# Side-chain substitutions in a minibinder against CinA

The target is the C-terminal domain of CinA type S from Agrococcus.

Target sequence: MTKQAKQIVRDARRRGVTIAVAESITGGKIASTLVGIPGASAVLRLGIVAYATEMKRRVLGVDGRLLDKHGAVHPKVAKQMALGVRKLGAIGKDAVTIGIATTGVAGPDPQDGAEVGLTFIAVSVGDETEVHEYRFEGGRNEIRYEATQVALALVEEVLRQFKA

Starting binder: MEIDVDLDELDDDRLREIARLILANRGEVKIRARFPDGARRRFRVIPANATSDSLFRTVRVYLRAVGDRADDHAPPGNYRATFRVRRED

Folding the sequences together gives this model.
């Protein structure tokens, strides 16, 4: 993770890219890993841990009917979390470049019909939002660790699309 | 179907071919990956609403993530993940 985060902060700074993070399953680990890198203040605009389902609605603006129907672990929820955190991270007219969101089931028990390890990771850039679905195996903290690694790798991949 | 991958030799052309093979198979594809640290990983990929480009990107993202795990002292073993790429318009 540290190697990924160093590369992200370096590349984002060089390319004028800012990042906002909405976390559920990862519990703040994405934001914390980025903050651990010198220079992160120029890159990370906002990290929100919206752990309770209702906080996704209240803070991130996720549609309440979507949450009522499907629960928190759903591709459209991840999409709206990523869009919501980008919106919240704007400073005046200075929009956030990349929004990244994680929601999933760390276990040990299933949640709202979703099996342990089911994880959605959404990335929002420009007018597009892409949602990646994973089913990670392992214990609770292994699942959270893997979700964090993949989210950081997705940010790295998106950053390649920006020119220095 | 099973695909063997050596991350030391993995490039974009190989990843695009892997993505094409996964799409053509329509079902679960098992990947056996050898990492530079000598570790071995097995994982499963099931395409869902994926294009070749979106699947290539998803596979690349995952293989990069698991490669960096060796630097963070991740637990050894066979990790399994199912990949799906969704576009929500």
């Amino acid at each position: 993770m540290t190697k990924q985060a160093k590369q992200i902060v370096r590349d984002a700074r060089r390319r004028g890219v800012t990042i906002a993070v909405a976390e559920s399953i990862t519990g703040g680990k994405i934001a914390s890993t980025l903050v651990g890198i010198p220079g992160a203040s120029a890159v990370l605009r906002l990290g929100i841990v919206a752990y309770a389902t209702e906080m996704k609605r209240r803070v991130l603006g996720v549609d309440g009917r979507l949450l009522d129907k499907h629960g928190a672990v759903h591709p459209k929820v991840a999409k709206q979390m990523a869009l919501g955190v980008r919106k919240l991270g704007a400073i005046g007219k200075d929009a956030v470049t990349i929004g990244i969101a994680t929601t999933g089931v760390a276990g040990p028990d299933p949640q709202d019909g979703a099996e342990v390890g089911l994880t959605f990771i959404a990335v929002s850039v420009g007018d597009e939002t892409e949602v990646h679905e994973y089913r990670f195996e392992g214990g609770r903290n292994e699942i959270r660790y893997e979700a964090t690694q993949v989210a950081l790798a997705l940010v790295e991949e998106v950053l390649r699309q920006f020119k220095a | 179907m099973e695909i063997d991958v050596d991350l030391d030799e993995l490039d974009d052309d190989r990843l695009r071919e892997i993505a094409r093979l996964i799409l053509a198979n329509r079902g679960e594809v098992k990947i056996r990956a050898r990492f530079p640290d000598g570790a071995r990983r097995r994982f499963r990929v099931i395409p869902a609403n994926a294009t070749s480009d979106s699947l290539f990107r998803t596979v690349r993202v995952y293989l990069r993530a698991v490669g960096d795990r060796a630097d963070d002292h991740a637990p050894p073993g066979n990790y399994r993940a199912t990949f799906r790429v969704r576009r929500e318009d």

All structures and binding outcomes here are computed predictions, not laboratory measurements.

## Binder strand 4

The first mutant carried R84L. Binder R84 lay against target E133, forming a salt bridge and pairing backbones with it. The substitution was annotated as affinity-reducing in the prediction, and the starting design remained the reference. The mutant could not be placed reliably on the target. Leucine can still pair its backbone, so the missing positive charge may have mattered.

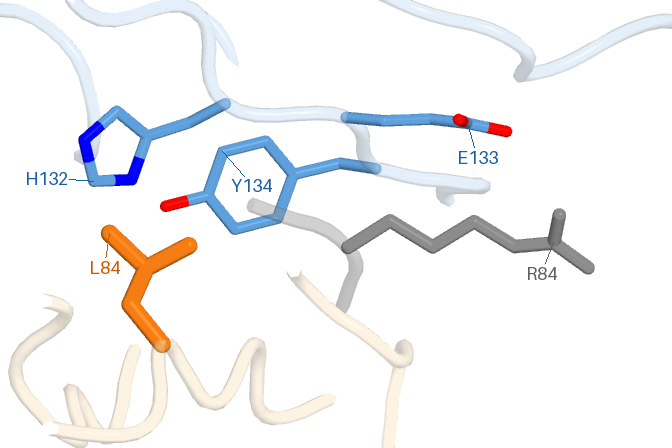
R84L laid onto the earlier pose near target H132, E133 and Y134, with the old side chain gray, the new one orange and target residues blue. These views use one predicted model apiece and draw its polar contacts as dashes; the text follows the consensus of the predictions, so the two can differ.

A81W replaced an alanine that rested against target F136. Modelling suggested poorer binding, and the substitution was dropped. No dependable pose emerged, possibly because the large indole ring did not fit where a methyl group had.

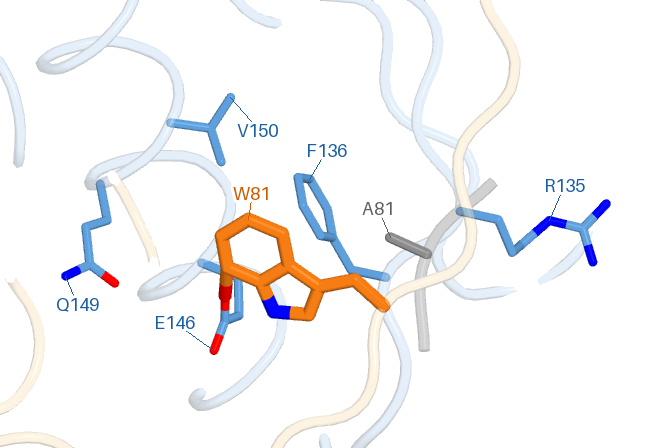
A81W with target R135, F136, E146, Q149 and V150.

## Binder helix 2

R64S and D68Q came together. Binder R64 sat near target R160, while D68 touched target Q4 and lay near E156, so each faced a like charge. All told, this mutant was predicted to bind more strongly, and it became the reference. S64 grazed target Q4 and A153, and Q68 kept the Q4 contact. Elsewhere, binder R44 and R57 gained salt bridges to target E137 and E157, respectively. Neutral side chains probably relieved repulsion, though neither substitution can be credited alone.

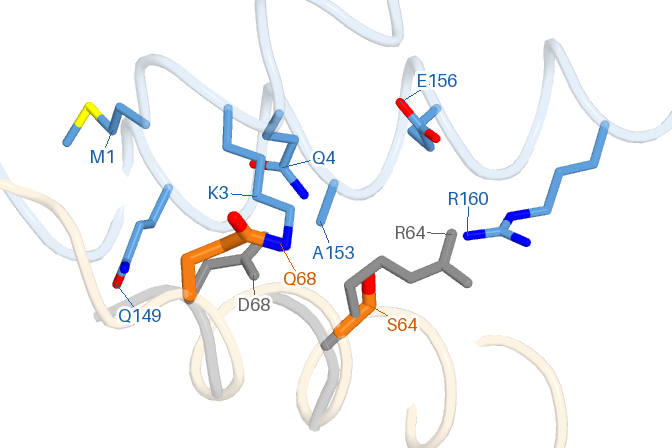
R64S and D68Q with target residues including Q4, A153, E156 and R160.

## Strand 4 opposite target Y134

F83L changed a phenylalanine that leaned on Y134 in the target's strand. Introducing it raised predicted affinity greatly, making this mutant the new reference. L83 touched the same tyrosine, and binder E88 lost contact with target E130. The contacts do not explain so large a gain, but a smaller, flexible hydrophobic side chain may have fitted more comfortably.

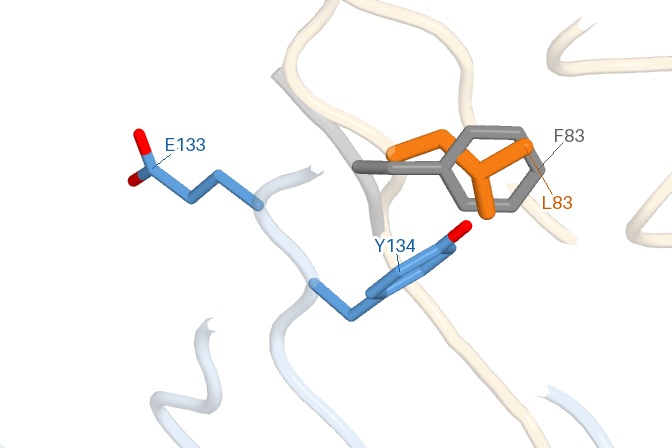
F83L beside target E133 and Y134.

## The loop before strand 4 and the start of helix 2

Y79D replaced a loop tyrosine that lay across E142, Y145 and E146 on a target helix. Following this substitution, the target was expected to be bound less well than by the reference, which was retained. D79 found no lasting partner, and the salt bridge from binder D89 to target K79 disappeared. Aspartate lacked the ring's broad surface and may also have been repelled by the glutamates.

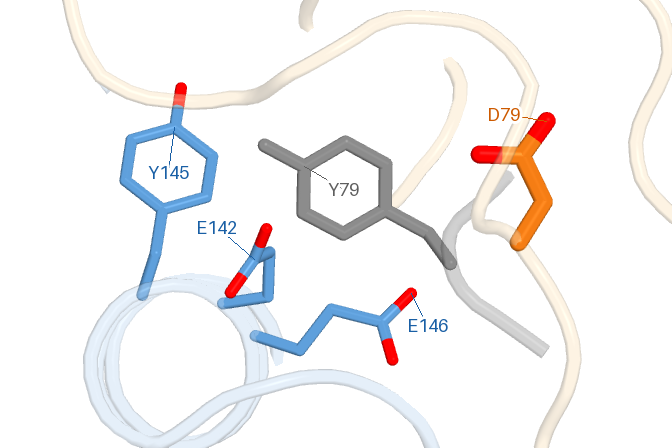
Y79D with target E142, Y145 and E146.

In the same loop, G77P altered a glycine that only brushed target E142. Predicted binding went down, so glycine stayed. P77 made no persistent contact, and D89 again lost its salt bridge, although binder Y62 and Y79 gained contacts with target E146, and binder H73 with target Y145. Proline may have restricted a backbone shape that glycine allowed.

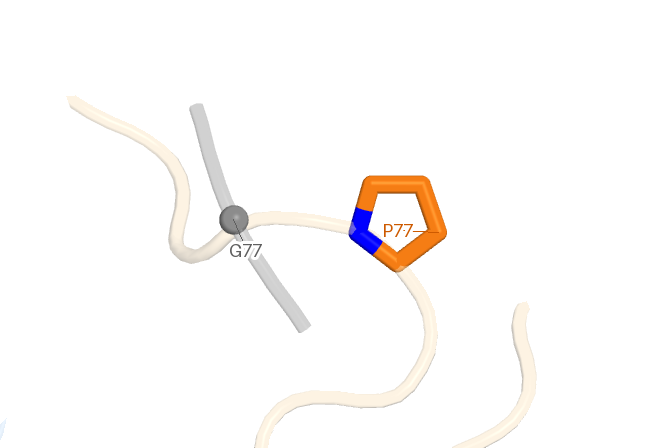
G77P, with the old binder laid onto the new pose and no target residue near enough to draw.

S54L changed a helix 2 serine with no regular target contact. It was classed as roughly affinity-neutral in the prediction and was not kept. L54 just reached target E130, apparently adding little. The D89 salt bridge vanished here too, so its loss alone is a poor explanation for other mutants' outcomes.

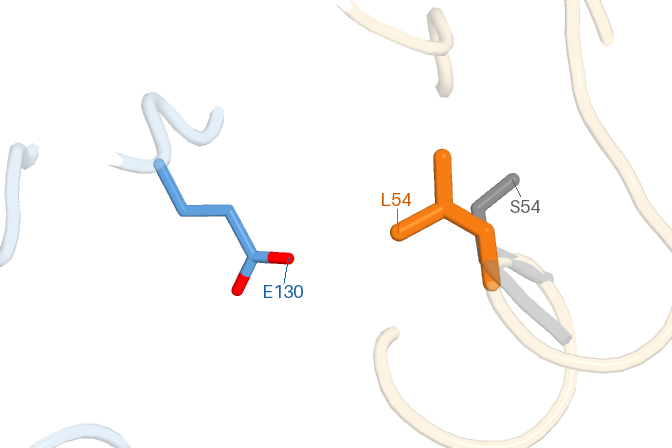
S54L near target E130.

Y79S returned to the tyrosine covering target E142, Y145 and E146. The calculation suggested poorer binding, and the reference stood. S79 only skimmed target E137, and the D89 bridge was absent. Since neutral serine and acidic aspartate both fell short, loss of the ring's packing was the likeliest shared cause.

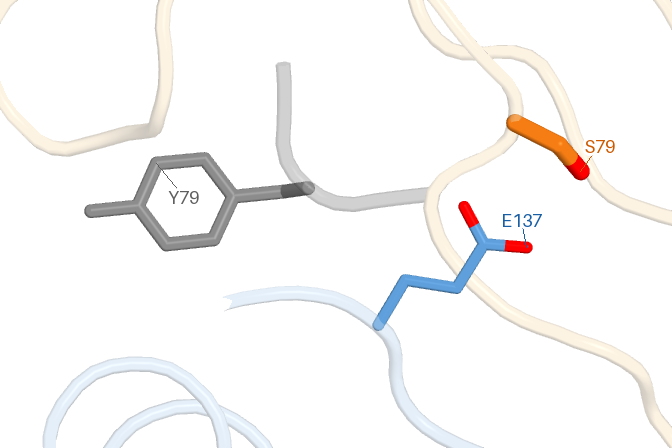
Y79S near target E137, with the old binder laid onto the new pose.

## Helix 2 opposite target H132

T58V replaced a threonine that, in the reference, made only glancing contact with target H132. Overall, the mutant bound more strongly in the model and took over as the reference. V58 packed against the histidine, binder R57 settled against target E130, and binder R41 gained a salt bridge to target E146. Exchanging a hydroxyl for a methyl probably improved nonpolar contact with the ring without adding much bulk.

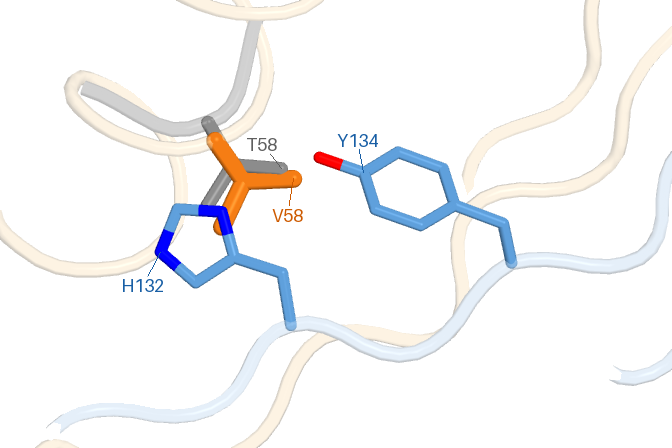
T58V with target H132 and Y134.

## The loop and helix 2 along the target's helices

Y79D was next combined with R80G. Binder Y79 covered target E142, Y145 and E146, while R80 rested on target E137 and paired backbones with it. Introducing both lowered predicted affinity sharply, and the pair was discarded. G80 kept the backbone bond, but D79 merely grazed E137. Binder R69 gained a salt bridge to target E146, while binder Y62 lost its hydrogen bond to that glutamate and D89 lost its bridge. Removing the tyrosine probably contributed, as before, but the share of R80G was not isolated.

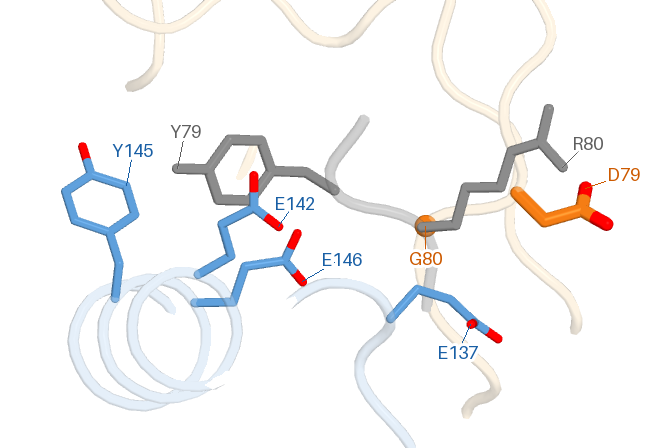
Y79D and R80G with target E137, E142, Y145 and E146.

Another mutant paired R80G with Q68R, changing the arginine on target E137 and the helix 2 glutamine on target Q4. It was expected to bind about as well as the reference, and neither substitution was carried forward. R68 kept the Q4 contact and formed a salt bridge with target E156. G80 retained its backbone bond and added another to target E146, and binder D72 hydrogen-bonded to target Q149. These gains may have offset the lost R80 packing, or both substitutions may have mattered little.

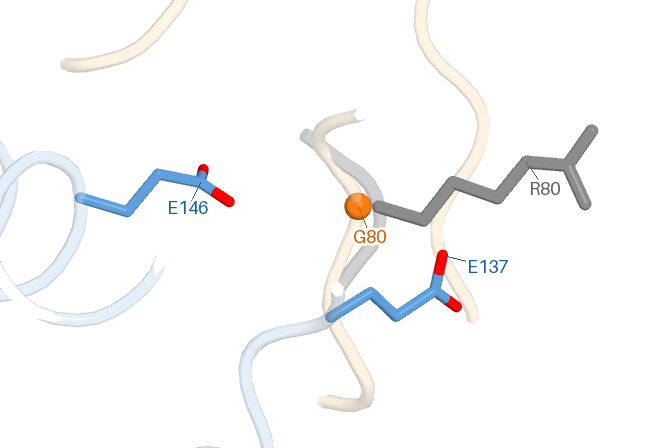
R80G with target E137 and E146.

D71R reversed the charge of a loop aspartate that touched target K3 and hydrogen-bonded to its backbone. Predicted binding dropped steeply, so aspartate stayed. R71 held no stable contact and the D89 bridge was lost, though binder R69 came to rest on target Y145. Arginine probably could not accept the backbone hydrogen bond, and would tend to be repelled by the lysine.

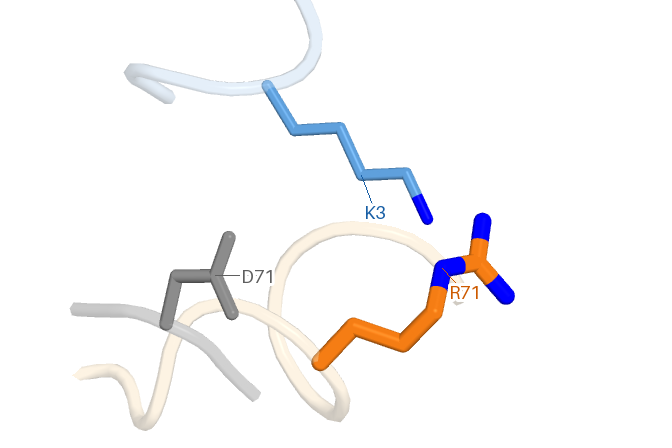
D71R near target K3, with the old binder laid onto the new pose.

S64A removed the hydroxyl from a helix 2 serine that lightly touched target Q4, A153 and E156. The prediction marked it as about affinity-neutral, and serine was retained. A64 grazed only A153, and binder R41 lost its bridge to target E146. Either small, uncharged residue seemed acceptable here.

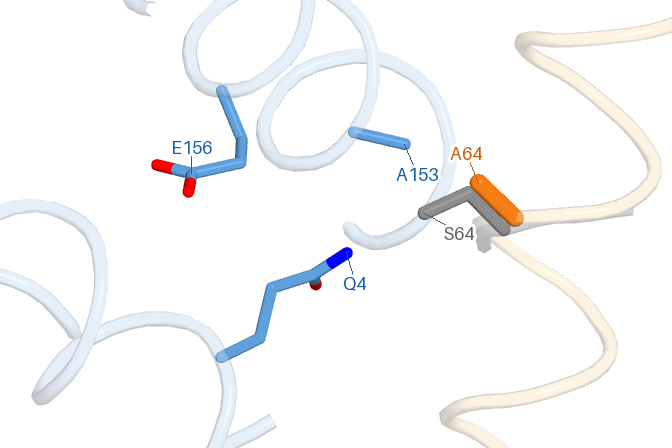
S64A with target Q4, A153 and E156.

R57N and V61Y were made together in helix 2. Binder R57 formed salt bridges with target E130 and E157, and V61 nestled against target A153, L154 and E157. Modelling suggested far poorer binding, and the reference was unchanged. No convincing pose was found. Asparagine could not supply the charge, and tyrosine may have crowded the target helix, but the two effects could not be separated.

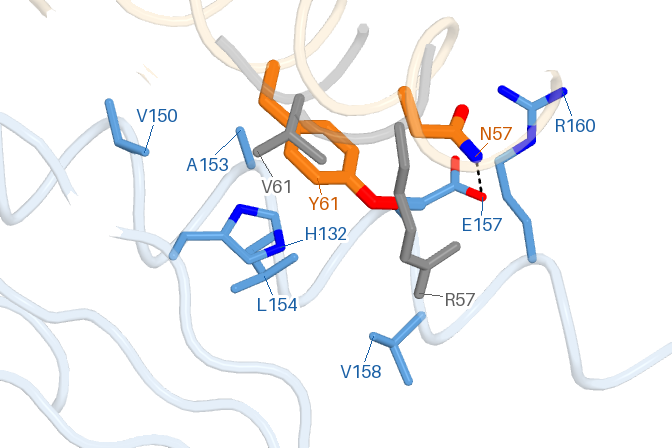
R57N and V61Y with target residues including H132, A153, L154 and E157.

R69A shortened a loop arginine that made only slight contact with target Q149 in the reference. In the end, this mutant was predicted to bind much more weakly and was set aside. A69 still brushed Q149, while binder P75 lost its packing on target Y145 and D89 lost its bridge. The local contacts do not account for the drop, though arginine may have supported the loop or complemented the nearby acidic surface.

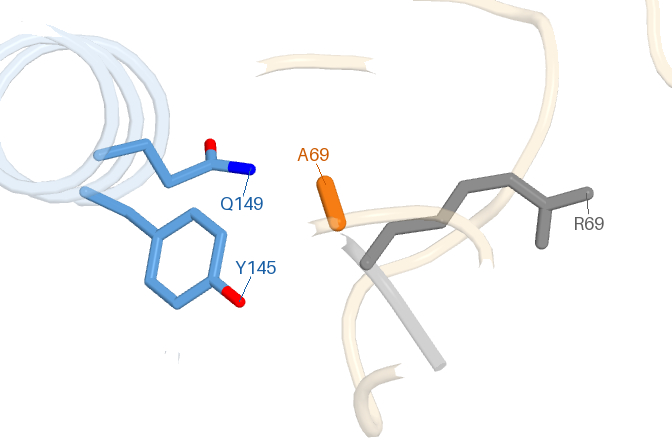
R69A with target Y145 and Q149.

## What the target wants

The best design carried T58V, R64S, D68Q and F83L. It had a confidently modelled interface and was predicted to bind far better than the start.

Final binder: MEIDVDLDELDDDRLREIARLILANRGEVKIRARFPDGARRRFRVIPANATSDSLFRVVRVYLSAVGQRADDHAPPGNYRATLRVRRED

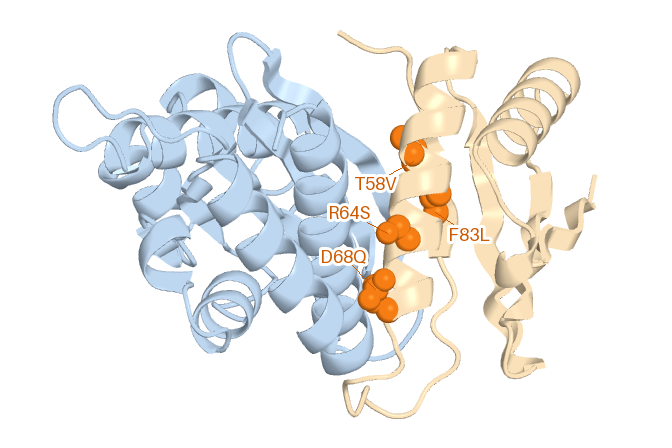
The whole final complex, with the target pale blue, the binder pale orange and side chains that differ from the start as orange spheres.

The predictions favor a binder that pairs its backbone at positions 80, 82 and 84 with target E137, R135 and E133, and lays helix 2 against the neighboring strand and helix. Compact nonpolar side chains suit this surface: V58 on target H132, A81 on F136 and L83 on Y134. Binder V61, Y62 and A65 also pack here, although none was varied alone.

Around that core, the models favor an aromatic ring at binder position 79, flexible glycine at 77, aspartate at 71 beside target K3, and arginine at 69 and 84. Binder R57 also supplies salt bridges to target E130 and E157. Small neutral residues suit position 64, and glutamine suits 68, where arginine was tolerated alongside R80G.

The predictions argue against bulk at 81, short polar residues at 79, proline at 77, leucine at 84, alanine at 69, the R57N and V61Y combination, and binder charges that face like charges on the target.